# Redesigning an antibody Fv against a bacterial ribbon-helix-helix antitoxin

The target is a ribbon-helix-helix domain protein, the antitoxin component of a bacterial toxin-antitoxin system: MKIRIEADVLSGTAAEIMDQLRGRAFDPTEFPDTESYIWFLQNNVIRTTGLEFPLPEGDVEQQARFIFDRLSKIGALTILEG

The starting Fv, numbered sequentially along each chain: VH: EVQLVESGGGLVQPGGSLRLSCAASGFTVSDYIMHWVRQAPGKGLEWVGALNSEDNTLYNSNLKSRFTISRDTSKNTVYLQMNSLRAEDTAVYYCARLPVLVFISAKDYWGQGTLVTVSS VL: DIQMTQSPSSLSASVGDRVTITCRASESIDYFLSWYQQKPGKAPKLLIYNTNKLQSGVPSRFSGSGSGTDFTLTISSLQPEDFATYYCKQYYSPPYTFGQGTKVEIK

Predicted structure:
């Protein structure tokens, strides 16, 4: 999977890309794992936008893919390769 | 290139109505959260409201009874309908595409604004 | 609603001065704060997002700091093009709210 956020291109599995984003967080120590970062993203999207943003059931890879698809549809990133 | 162009401003009497338009190019408005922000002459910025990609609206609590944000996807245009206008609504009105992502991106785009004057 | 209070409302400074503007939120907004520059007759221009991240093309003399409720914009060496009005904005929770602005004038 390859995505563009601003000028940056991130590559890997969806879980690996999500983990790279966690490492770029304002305070990465708030997020002990990728799952905790995914919940943080969901909450912030709902709170700031009023969008419905339910996470699917599944592992971290499935949830990360869902989030990237939804964020792409609202123009927050571009999926270059699925 | 992303561009936003406001229009429809002008002089209107108190109690009147006016519809502002925000024509967008370089992106599809229904994919983004679109905002209206106003600025009274010599004053600061005030958020008016937003329309998200699911057609849900959020408003400044003081304005929600009189102002409505909508869009026409076929024209790639966002609207601000203003009713029961008052002198304090005199302002330059900007439309903006403000950042959705609060962790990575804060890129914003603003129009140049359109002036609304509410006067007898 | 989250109120944003800027200080000072205005200041006079000379080219080369270090300028500091503060912004206080009425409740915690974590780091979801932006700084905007506005010149007369122009739309606002984003300078800093997420408290301390410079927008592309913004000079490195601009910096931001803070978290929670107390935030600061610093211009390390004021330049002629920096005379403008500066606004903070929270985007932690709708309704989004701006500070009242700080006008930076030439001394």
């Amino acid at each position: 999977m390859k995505i563009r956020i601003e000028a940056d291109v991130l590559s890997g599995t969806a879980a690996e890309i999500m983990d790279q984003l966690r490492g770029r967080a304002f305070d990465p120590t708030e997020f002990p794992d990728t799952e905790s970062y995914i919940w943080f993203l969901q909450n912030n999207v709902i709170r700031t936008t009023g969008l419905e943003f339910p996470l699917p059931e599944g592992d971290v890879e499935q949830q990360a893919r869902f989030i990237f698809d939804r964020l792409s549809k609202i123009g927050a990133l571009t999926i270059l390769e699925g | 290139e992303v561009q936003l162009v406001e229009s429809g401003g002008g002089l209107v009497q108190p109690g009147g109505s006016l519809r502002l338009s925000c024509a967008a190019s370089g992106f599809t408005v229904s994919d983004y959260i679109m905002h209206w922000v106003r600025q009274a002459p010599g004053k600061g910025l005030e958020w008016v409201g937003a329309l998200n990609s699911e057609d849900n609206t959020l408003y400044n609590s003081n304005l929600k009874s009189r102002f409505t944000i909508s869009r026409d996807t076929s024209k790639n245009t966002v609207y601000l309908q203003m009713n029961s206008l008052r002198a304090e609504d005199t302002a330059v009105y900007y439309c903006a595409r403000l950042p959705v992502l609060v962790f990575i991106s804060a890129k914003d785009y603003w129009g140049q604004g359109t002036l609304v004057t509410v006067s007898s | 609603d989250i109120q944003m209070t800027q200080s000072p409302s205005s200041l006079s400074a000379s080219v080369g001065d270090r300028v500091t503007i503060t912004c206080r939120a009425s409740e915690s907004i974590d780091y979801f704060l932006s700084w905007y520059q506005q010149k007369p007759g122009k739309a606002p221009k984003l300078l800093i997002y997420n408290t301390n991240k410079l927008q592309s093309g913004v000079p490195s003399r601009f910096s931001g700091s803070g978290s929670g409720t107390d935030f600061t914009l610093t211009i390390s060496s004021l330049q002629p093009e920096d005379f403008a009005t500066y606004y903070c904005k929270q985007y932690y929770s709708p309704p989004y709210t701006f500070g009242q602005g700080t006008k930076v004038e030439i001394k």

All structures and binding changes here are computational predictions, not measurements.

## Mutant 1

Problem. The starting Fv is the first template, meaning the best design so far. What do heavy-chain L58→N and V102→N with light-chain Y96→Q do?

Solution. Predicted affinity is about unchanged, so the template stays. Heavy-chain 102 stops packing against target N44, and light-chain 96 loses its hydrogen bond to the target's T48 backbone. Neither contact appears essential.

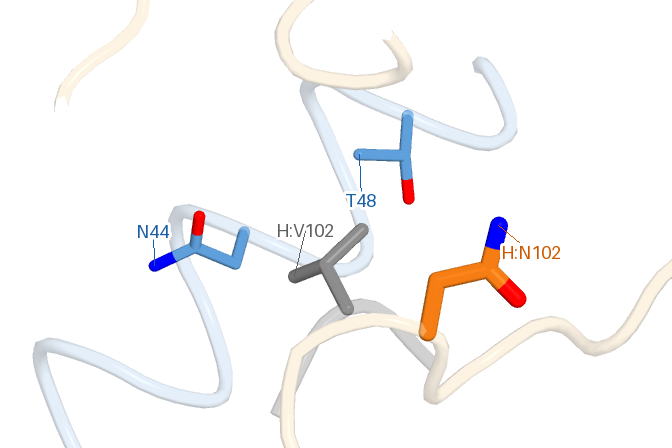
Heavy-chain V102→N near target N44 and T48, with the old side chain gray, the new one orange and target residues blue. Dashes in these pictures mark polar contacts in a single prediction; only those that persist from model to model count as bonds in the text.

## Mutant 2

Problem. How do light-chain S93→G and P94→L, in CDR-L3, affect binding?

Solution. Predicted affinity rises, and this becomes the template. Light-chain L94 forms a backbone-to-backbone hydrogen bond with target R47 and extends its packing from T48 to T49, while light-chain G93 only grazes R47. Proline lacks a backbone NH, so replacing it plausibly permits the bond, though neither mutation is tested alone.

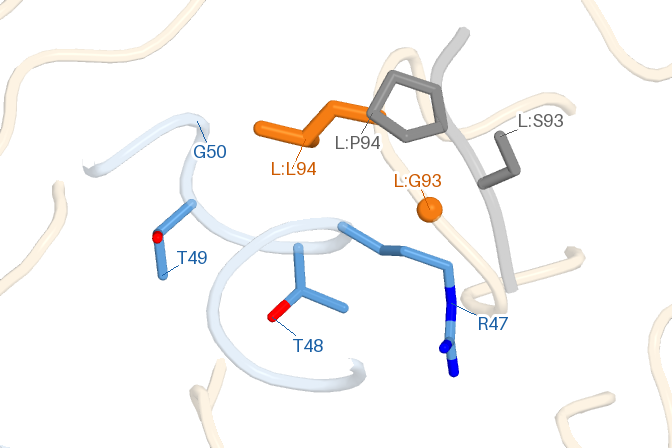
Light-chain P94→L and S93→G beside target R47, T48, T49 and G50.

## Mutant 3

Problem. What follows from light-chain Y31→F, N52→G, L94→F and Y96→F?

Solution. The set is predicted to weaken binding and is dropped. Light-chain F31 and F94 preserve the earlier contacts, F96 packs against target T48, and light-chain 52 loses only a faint touch on target F26. These contacts do not explain the decline.

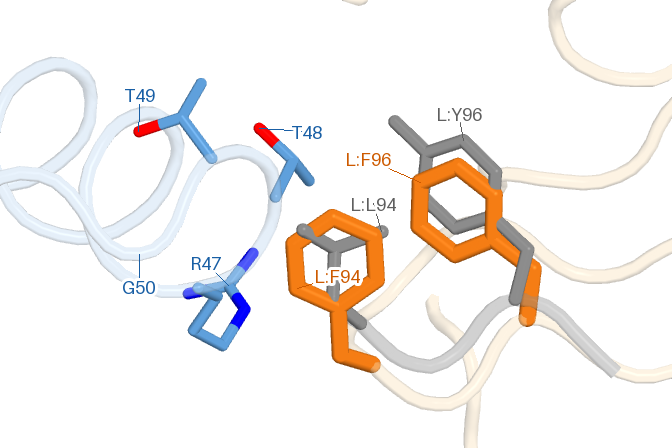
Light-chain L94→F and Y96→F beside target R47 through G50.

## Mutant 4

Problem. What happens with heavy-chain S53→L and I104→V plus light-chain Y92→D and Y96→K?

Solution. Predicted affinity falls sharply, and no reliable binding arrangement emerges. In the template, which stays, light-chain Y92 lies against target R47, and heavy-chain I104 against target I5 and L21. Shrinking both may cost packing, but the cause is uncertain.

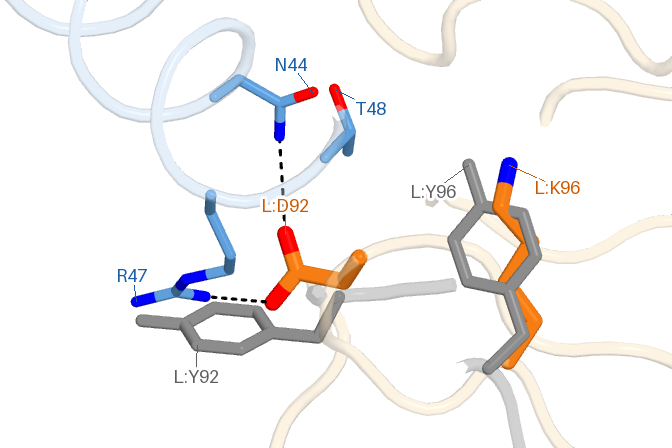
Light-chain Y92→D and Y96→K with target N44, R47 and T48.

## Mutant 5

Problem. How does heavy-chain S53→E fare with light-chain N52→Q, L94→F and Y96→R?

Solution. Predicted affinity is lower, so none is kept. Heavy-chain E53 gains packing against target L51 and I74, and light-chain R96 hydrogen-bonds to the target's T48 backbone. However, light-chain 94 loses its backbone bond to target R47, which may outweigh those gains.

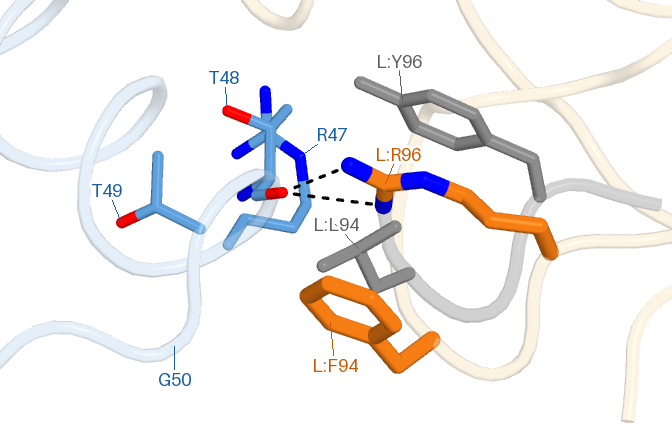
Light-chain L94→F and Y96→R beside target R47 through G50.

## Mutant 6

Problem. What do heavy-chain S105→T and light-chain F32→Y and L94→T do?

Solution. They are expected to hurt greatly and are discarded. Heavy-chain T105 adds a hydrogen bond to target E6, and light-chain Y32 leaves target F40 to bond with N44. Light-chain T94 loses leucine's backbone bond to target R47 and its packing against T48 and T49, a likely cost.

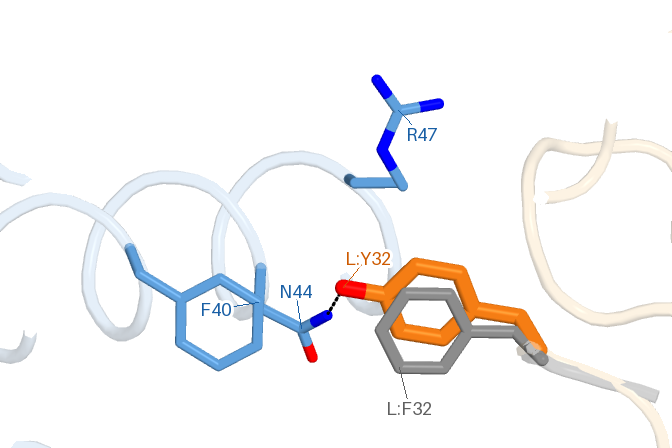
Light-chain F32→Y near target F40, N44 and R47.

## Mutant 7

Problem. How does the template respond to heavy-chain N52→K and light-chain Y31→M?

Solution. Predicted affinity is far lower, and the mutant, which cannot be placed reliably, is dropped. Light-chain Y31 rests against target F26 in the template, while heavy-chain N52 skims target T49 and L51. Losing the aromatic pairing or introducing a long, charged side chain could be responsible.

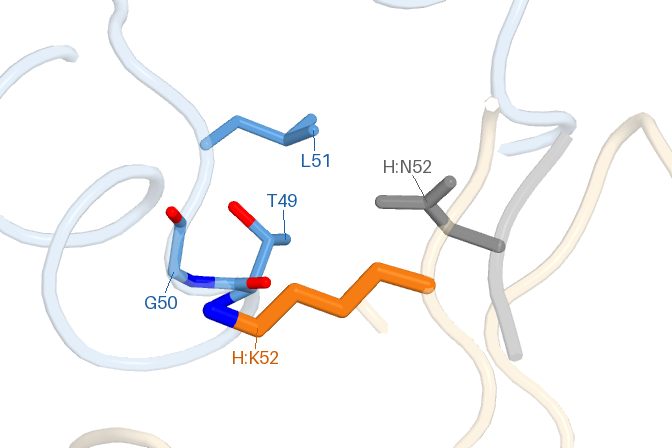
Heavy-chain N52→K, overlaid on the template's pose, near target T49, G50 and L51.

## Mutant 8

Problem. What comes of heavy-chain I33→S with light-chain Y91→D and Y96→F?

Solution. The trio is predicted to strengthen binding and enters the template. Heavy-chain S33 largely releases target T49, while light-chain F96 packs against target T48, which light-chain D91 only brushes. Heavy-chain L101 trades target A76 for the helical residues N44 and V45. CDR-H3 may be seated better, but no single mutation can take the credit.

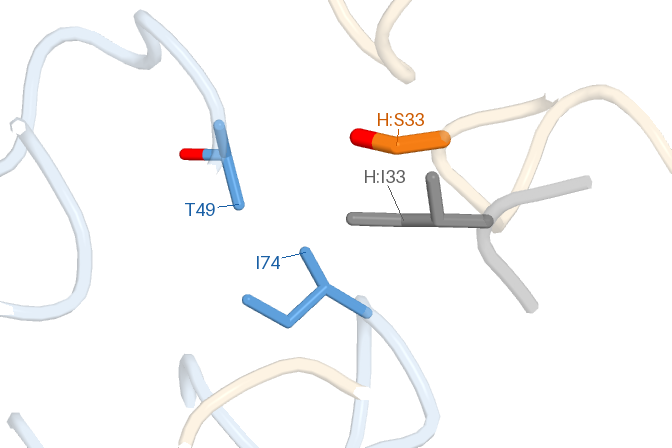
Heavy-chain I33→S near target T49 and I74.

## Mutant 9

Problem. What is the effect of heavy-chain I104→L and S105→R, in CDR-H3?

Solution. Predicted affinity holds roughly level, and the template stands. Leucine packs against target I5 as isoleucine does. Arginine gives up serine's hydrogen bond and packing with target E6, suggesting that these are dispensable here.

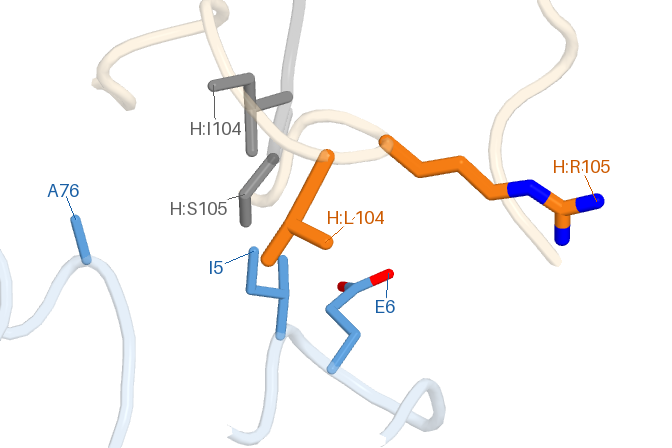
Heavy-chain S105→R and I104→L near target I5, E6 and A76, with the template overlaid on the mutant's pose.

## Mutant 10

Problem. How do heavy-chain L58→F and light-chain F32→W and F96→G fare?

Solution. Predicted affinity falls steeply, so none carries forward. Glycine removes the light-chain ring against target T48, and light-chain W32 shifts from target F40 to N44. Heavy-chain F58 reaches target G50, but heavy-chain L101 loses target L41, N44 and V45. Disrupted packing along this helix is a plausible cause.

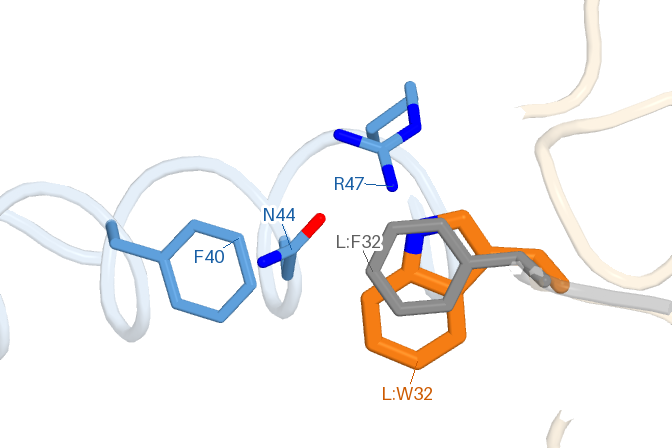
Light-chain F32→W near target F40, N44 and R47.

## Mutant 11

Problem. What do heavy-chain E54→I and I104→V change?

Solution. The pair is predicted to weaken binding greatly and is dropped. In CDR-H2, isoleucine still packs against target L51 but cannot reproduce glutamate's salt bridge to target R70 or hydrogen bond to the E52 backbone. Valine keeps target I5 and adds A76 and L77, so the lost polar contacts seem the likelier cause.

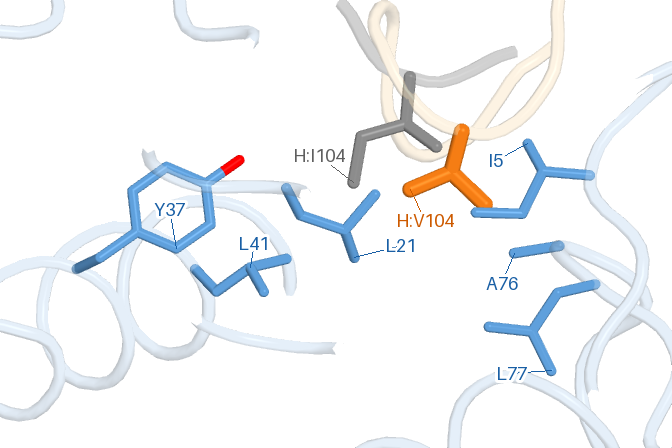
Heavy-chain I104→V among target I5, L21, A76 and L77.

## Mutant 12

Problem. What results from heavy-chain I104→T with light-chain Y31→T, N50→S and Y92→E?

Solution. Predicted affinity is much lower, and the template remains. Heavy-chain T104 loses target I5, and light-chain T31 scarcely reaches target F26. Light-chain E92 adds a salt bridge to target R47, apparently too little to repay the lost hydrophobic packing.

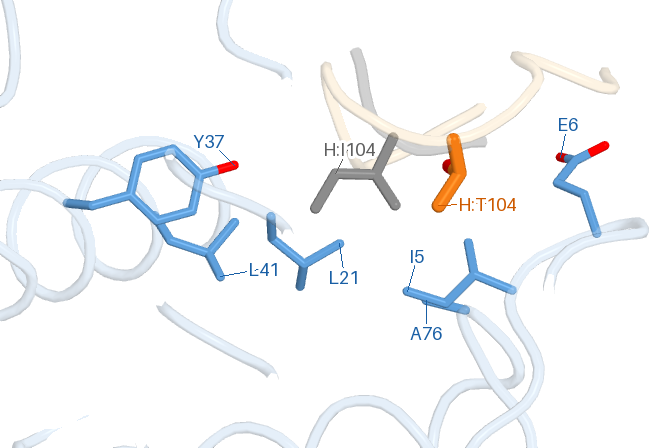
Heavy-chain I104→T near target I5, E6, L21 and A76.

## Mutant 13

Problem. What happens when heavy-chain D31→E and L101→F join light-chain F32→Y and L94→T?

Solution. The combination is expected to hurt badly and is set aside. Heavy-chain L101 nestles among target L41, N44, V45 and L71, whereas phenylalanine only brushes N44 and T48, suggesting that the ring does not fit. Light-chain T94 again loses the backbone bond to target R47.

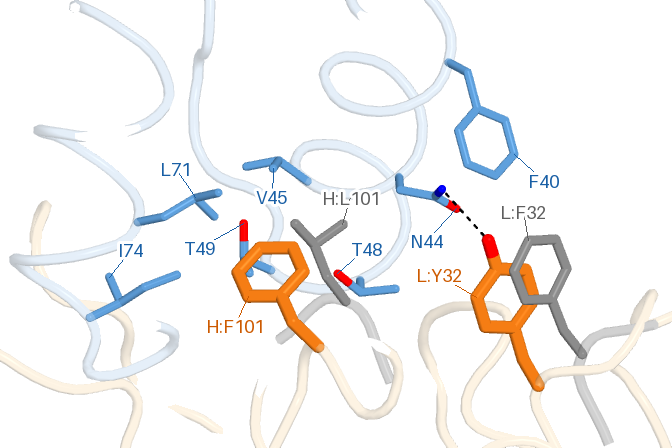
Heavy-chain L101→F and light-chain F32→Y near target F40, N44, V45 and L71.

## Mutant 14

Problem. How do heavy-chain S33→N, F103→W and S105→Y fare with light-chain F32→G?

Solution. Predicted affinity falls, leaving the template in place. Heavy-chain W103 retains its packing and adds a hydrogen bond to target Y37. However, light-chain G32 loses target F40, and heavy-chain L101 leaves target L41, N44 and V45. Those losses probably dominate.

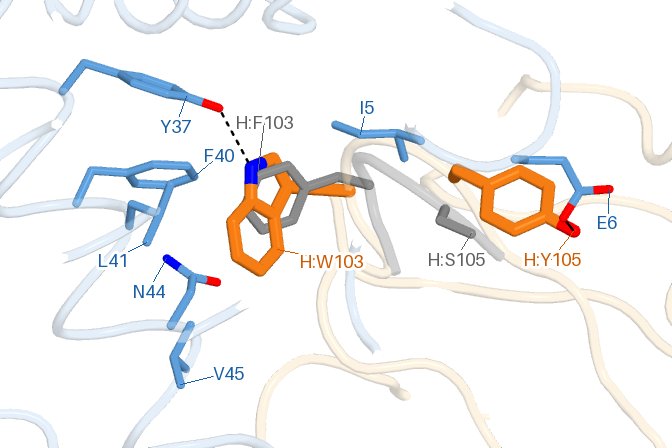
Heavy-chain F103→W and S105→Y near target E6, Y37, F40 and L41.

## Mutant 15

Problem. What do heavy-chain Y32→Q and light-chain N50→L do?

Solution. Predicted affinity hardly moves, and neither is adopted. Glutamine loosens tyrosine's packing against target I74 and G75, while light-chain 50 stays at the fringe of target F26. New contacts elsewhere, including heavy-chain I104 against target L21, may compensate.

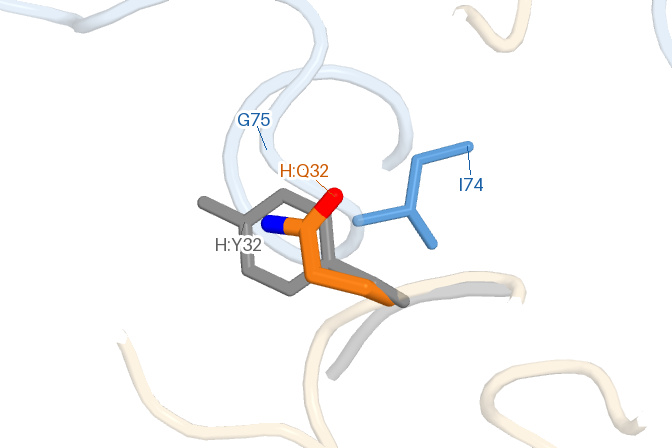
Heavy-chain Y32→Q beside target I74 and G75.

## Mutant 16

Problem. What follows from heavy-chain D31→K, A106→S and K107→R with light-chain F32→E?

Solution. Predicted affinity is higher, making this the template. Where aspartate only grazes the target, heavy-chain K31 packs along target K73, I74 and G75 and hydrogen-bonds to the S72 backbone. Target E6 gains hydrogen bonds from the heavy-chain S106 side chain and R107 backbone. Light-chain E32 exchanges packing against target F40 for a hydrogen bond to N44 and a salt bridge with R47. Better polar pairing probably contributes, though the individual effects cannot be separated.

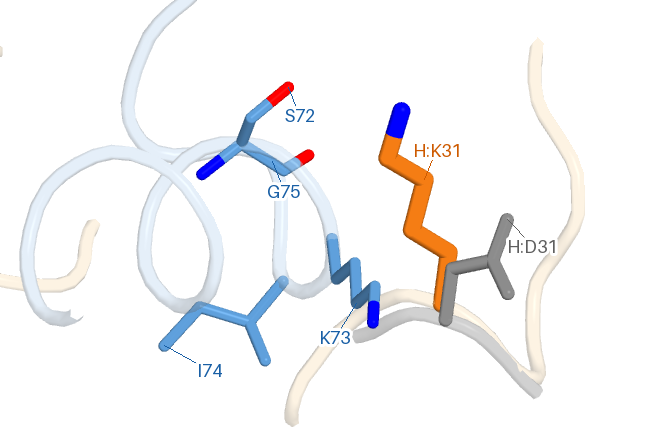
Heavy-chain D31→K beside target S72, K73, I74 and G75.

## Mutant 17

Problem. How do heavy-chain L101→Y and F103→W affect binding?

Solution. Predicted affinity falls sharply, so both are dropped. Tyrosine loses leucine's packing against target L41, N44, V45 and L71, echoing phenylalanine in mutant 13. Tryptophan keeps target L41 but moves from F40 and N44 to L21 and Y37. The extra bulk seems to unseat the loop.

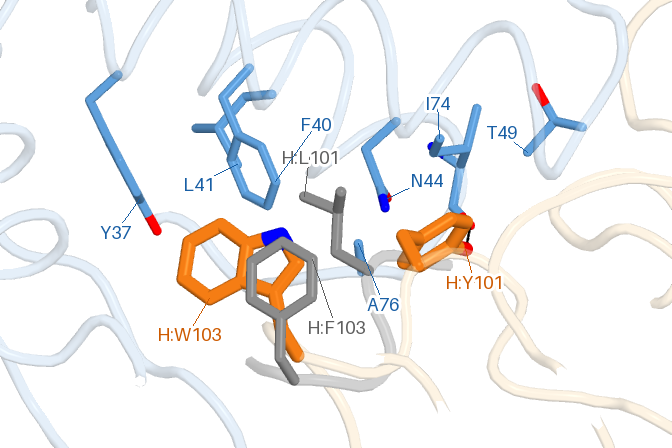
Heavy-chain L101→Y and F103→W near target Y37, F40, L41 and N44.

## Mutant 18

Problem. What comes of heavy-chain K31→Y, N52→Y and S106→N with light-chain D30→N?

Solution. They are predicted to weaken binding greatly, and none is kept. Heavy-chain 31, 52 and 106 lose their side-chain hydrogen bonds to target S72, T49 and E6, respectively. New bonds to the target's G75 and T48 backbones apparently cannot compensate, nor can removing a negative charge near target E30.

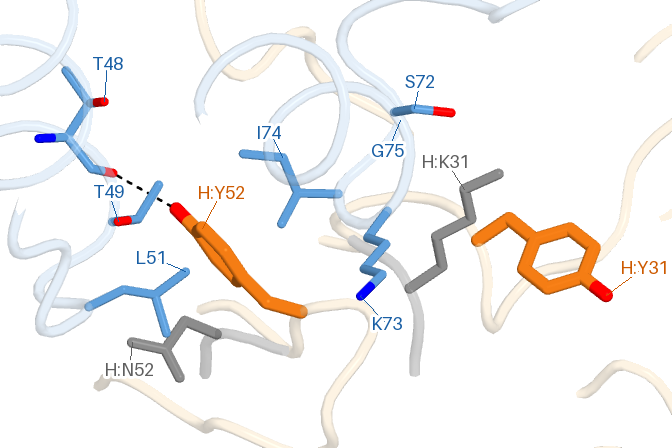
Heavy-chain K31→Y and N52→Y near target T48, T49, S72 and G75.

## The final design and what the target wants

Mutant 16 is the best design, with far higher predicted affinity than the start. It carries heavy-chain D31→K, I33→S, A106→S and K107→R, and light-chain F32→E, Y91→D, S93→G, P94→L and Y96→F.

Its sequence: VH: EVQLVESGGGLVQPGGSLRLSCAASGFTVSKYSMHWVRQAPGKGLEWVGALNSEDNTLYNSNLKSRFTISRDTSKNTVYLQMNSLRAEDTAVYYCARLPVLVFISSRDYWGQGTLVTVSS VL: DIQMTQSPSSLSASVGDRVTITCRASESIDYELSWYQQKPGKAPKLLIYNTNKLQSGVPSRFSGSGSGTDFTLTISSLQPEDFATYYCKQDYGLPFTFGQGTKVEIK

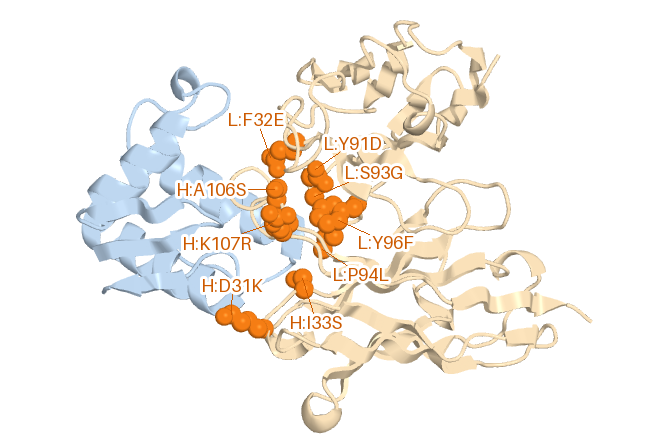
The final complex, with the target pale blue, the binder pale orange and side chains that differ from the start as orange spheres.

The predictions favor a hydrophobic center in heavy-chain CDR-H3: leucine at 101 against target L41, V45 and L71, phenylalanine at 103 against target F40, and isoleucine or leucine at 104 against target I5. They also favor light-chain L94, with its backbone bond to target R47, and aromatic rings at light-chain 31, 92 and 96 against target F26, R47 and T48.

Around this center, they favor matched polar groups: glutamates at heavy-chain 54 and light-chain 32 for target R70 and R47, heavy-chain K31 and N52 for the target's backbone, and heavy-chain S106 for target E6.

Because every mutant combines mutations, these preferences are inferences. The predictions argue against aromatic rings at heavy-chain 101, large residues at heavy-chain 52, threonine at light-chain 94, removing the acid at heavy-chain 54, and giving up central packing for an extra polar contact.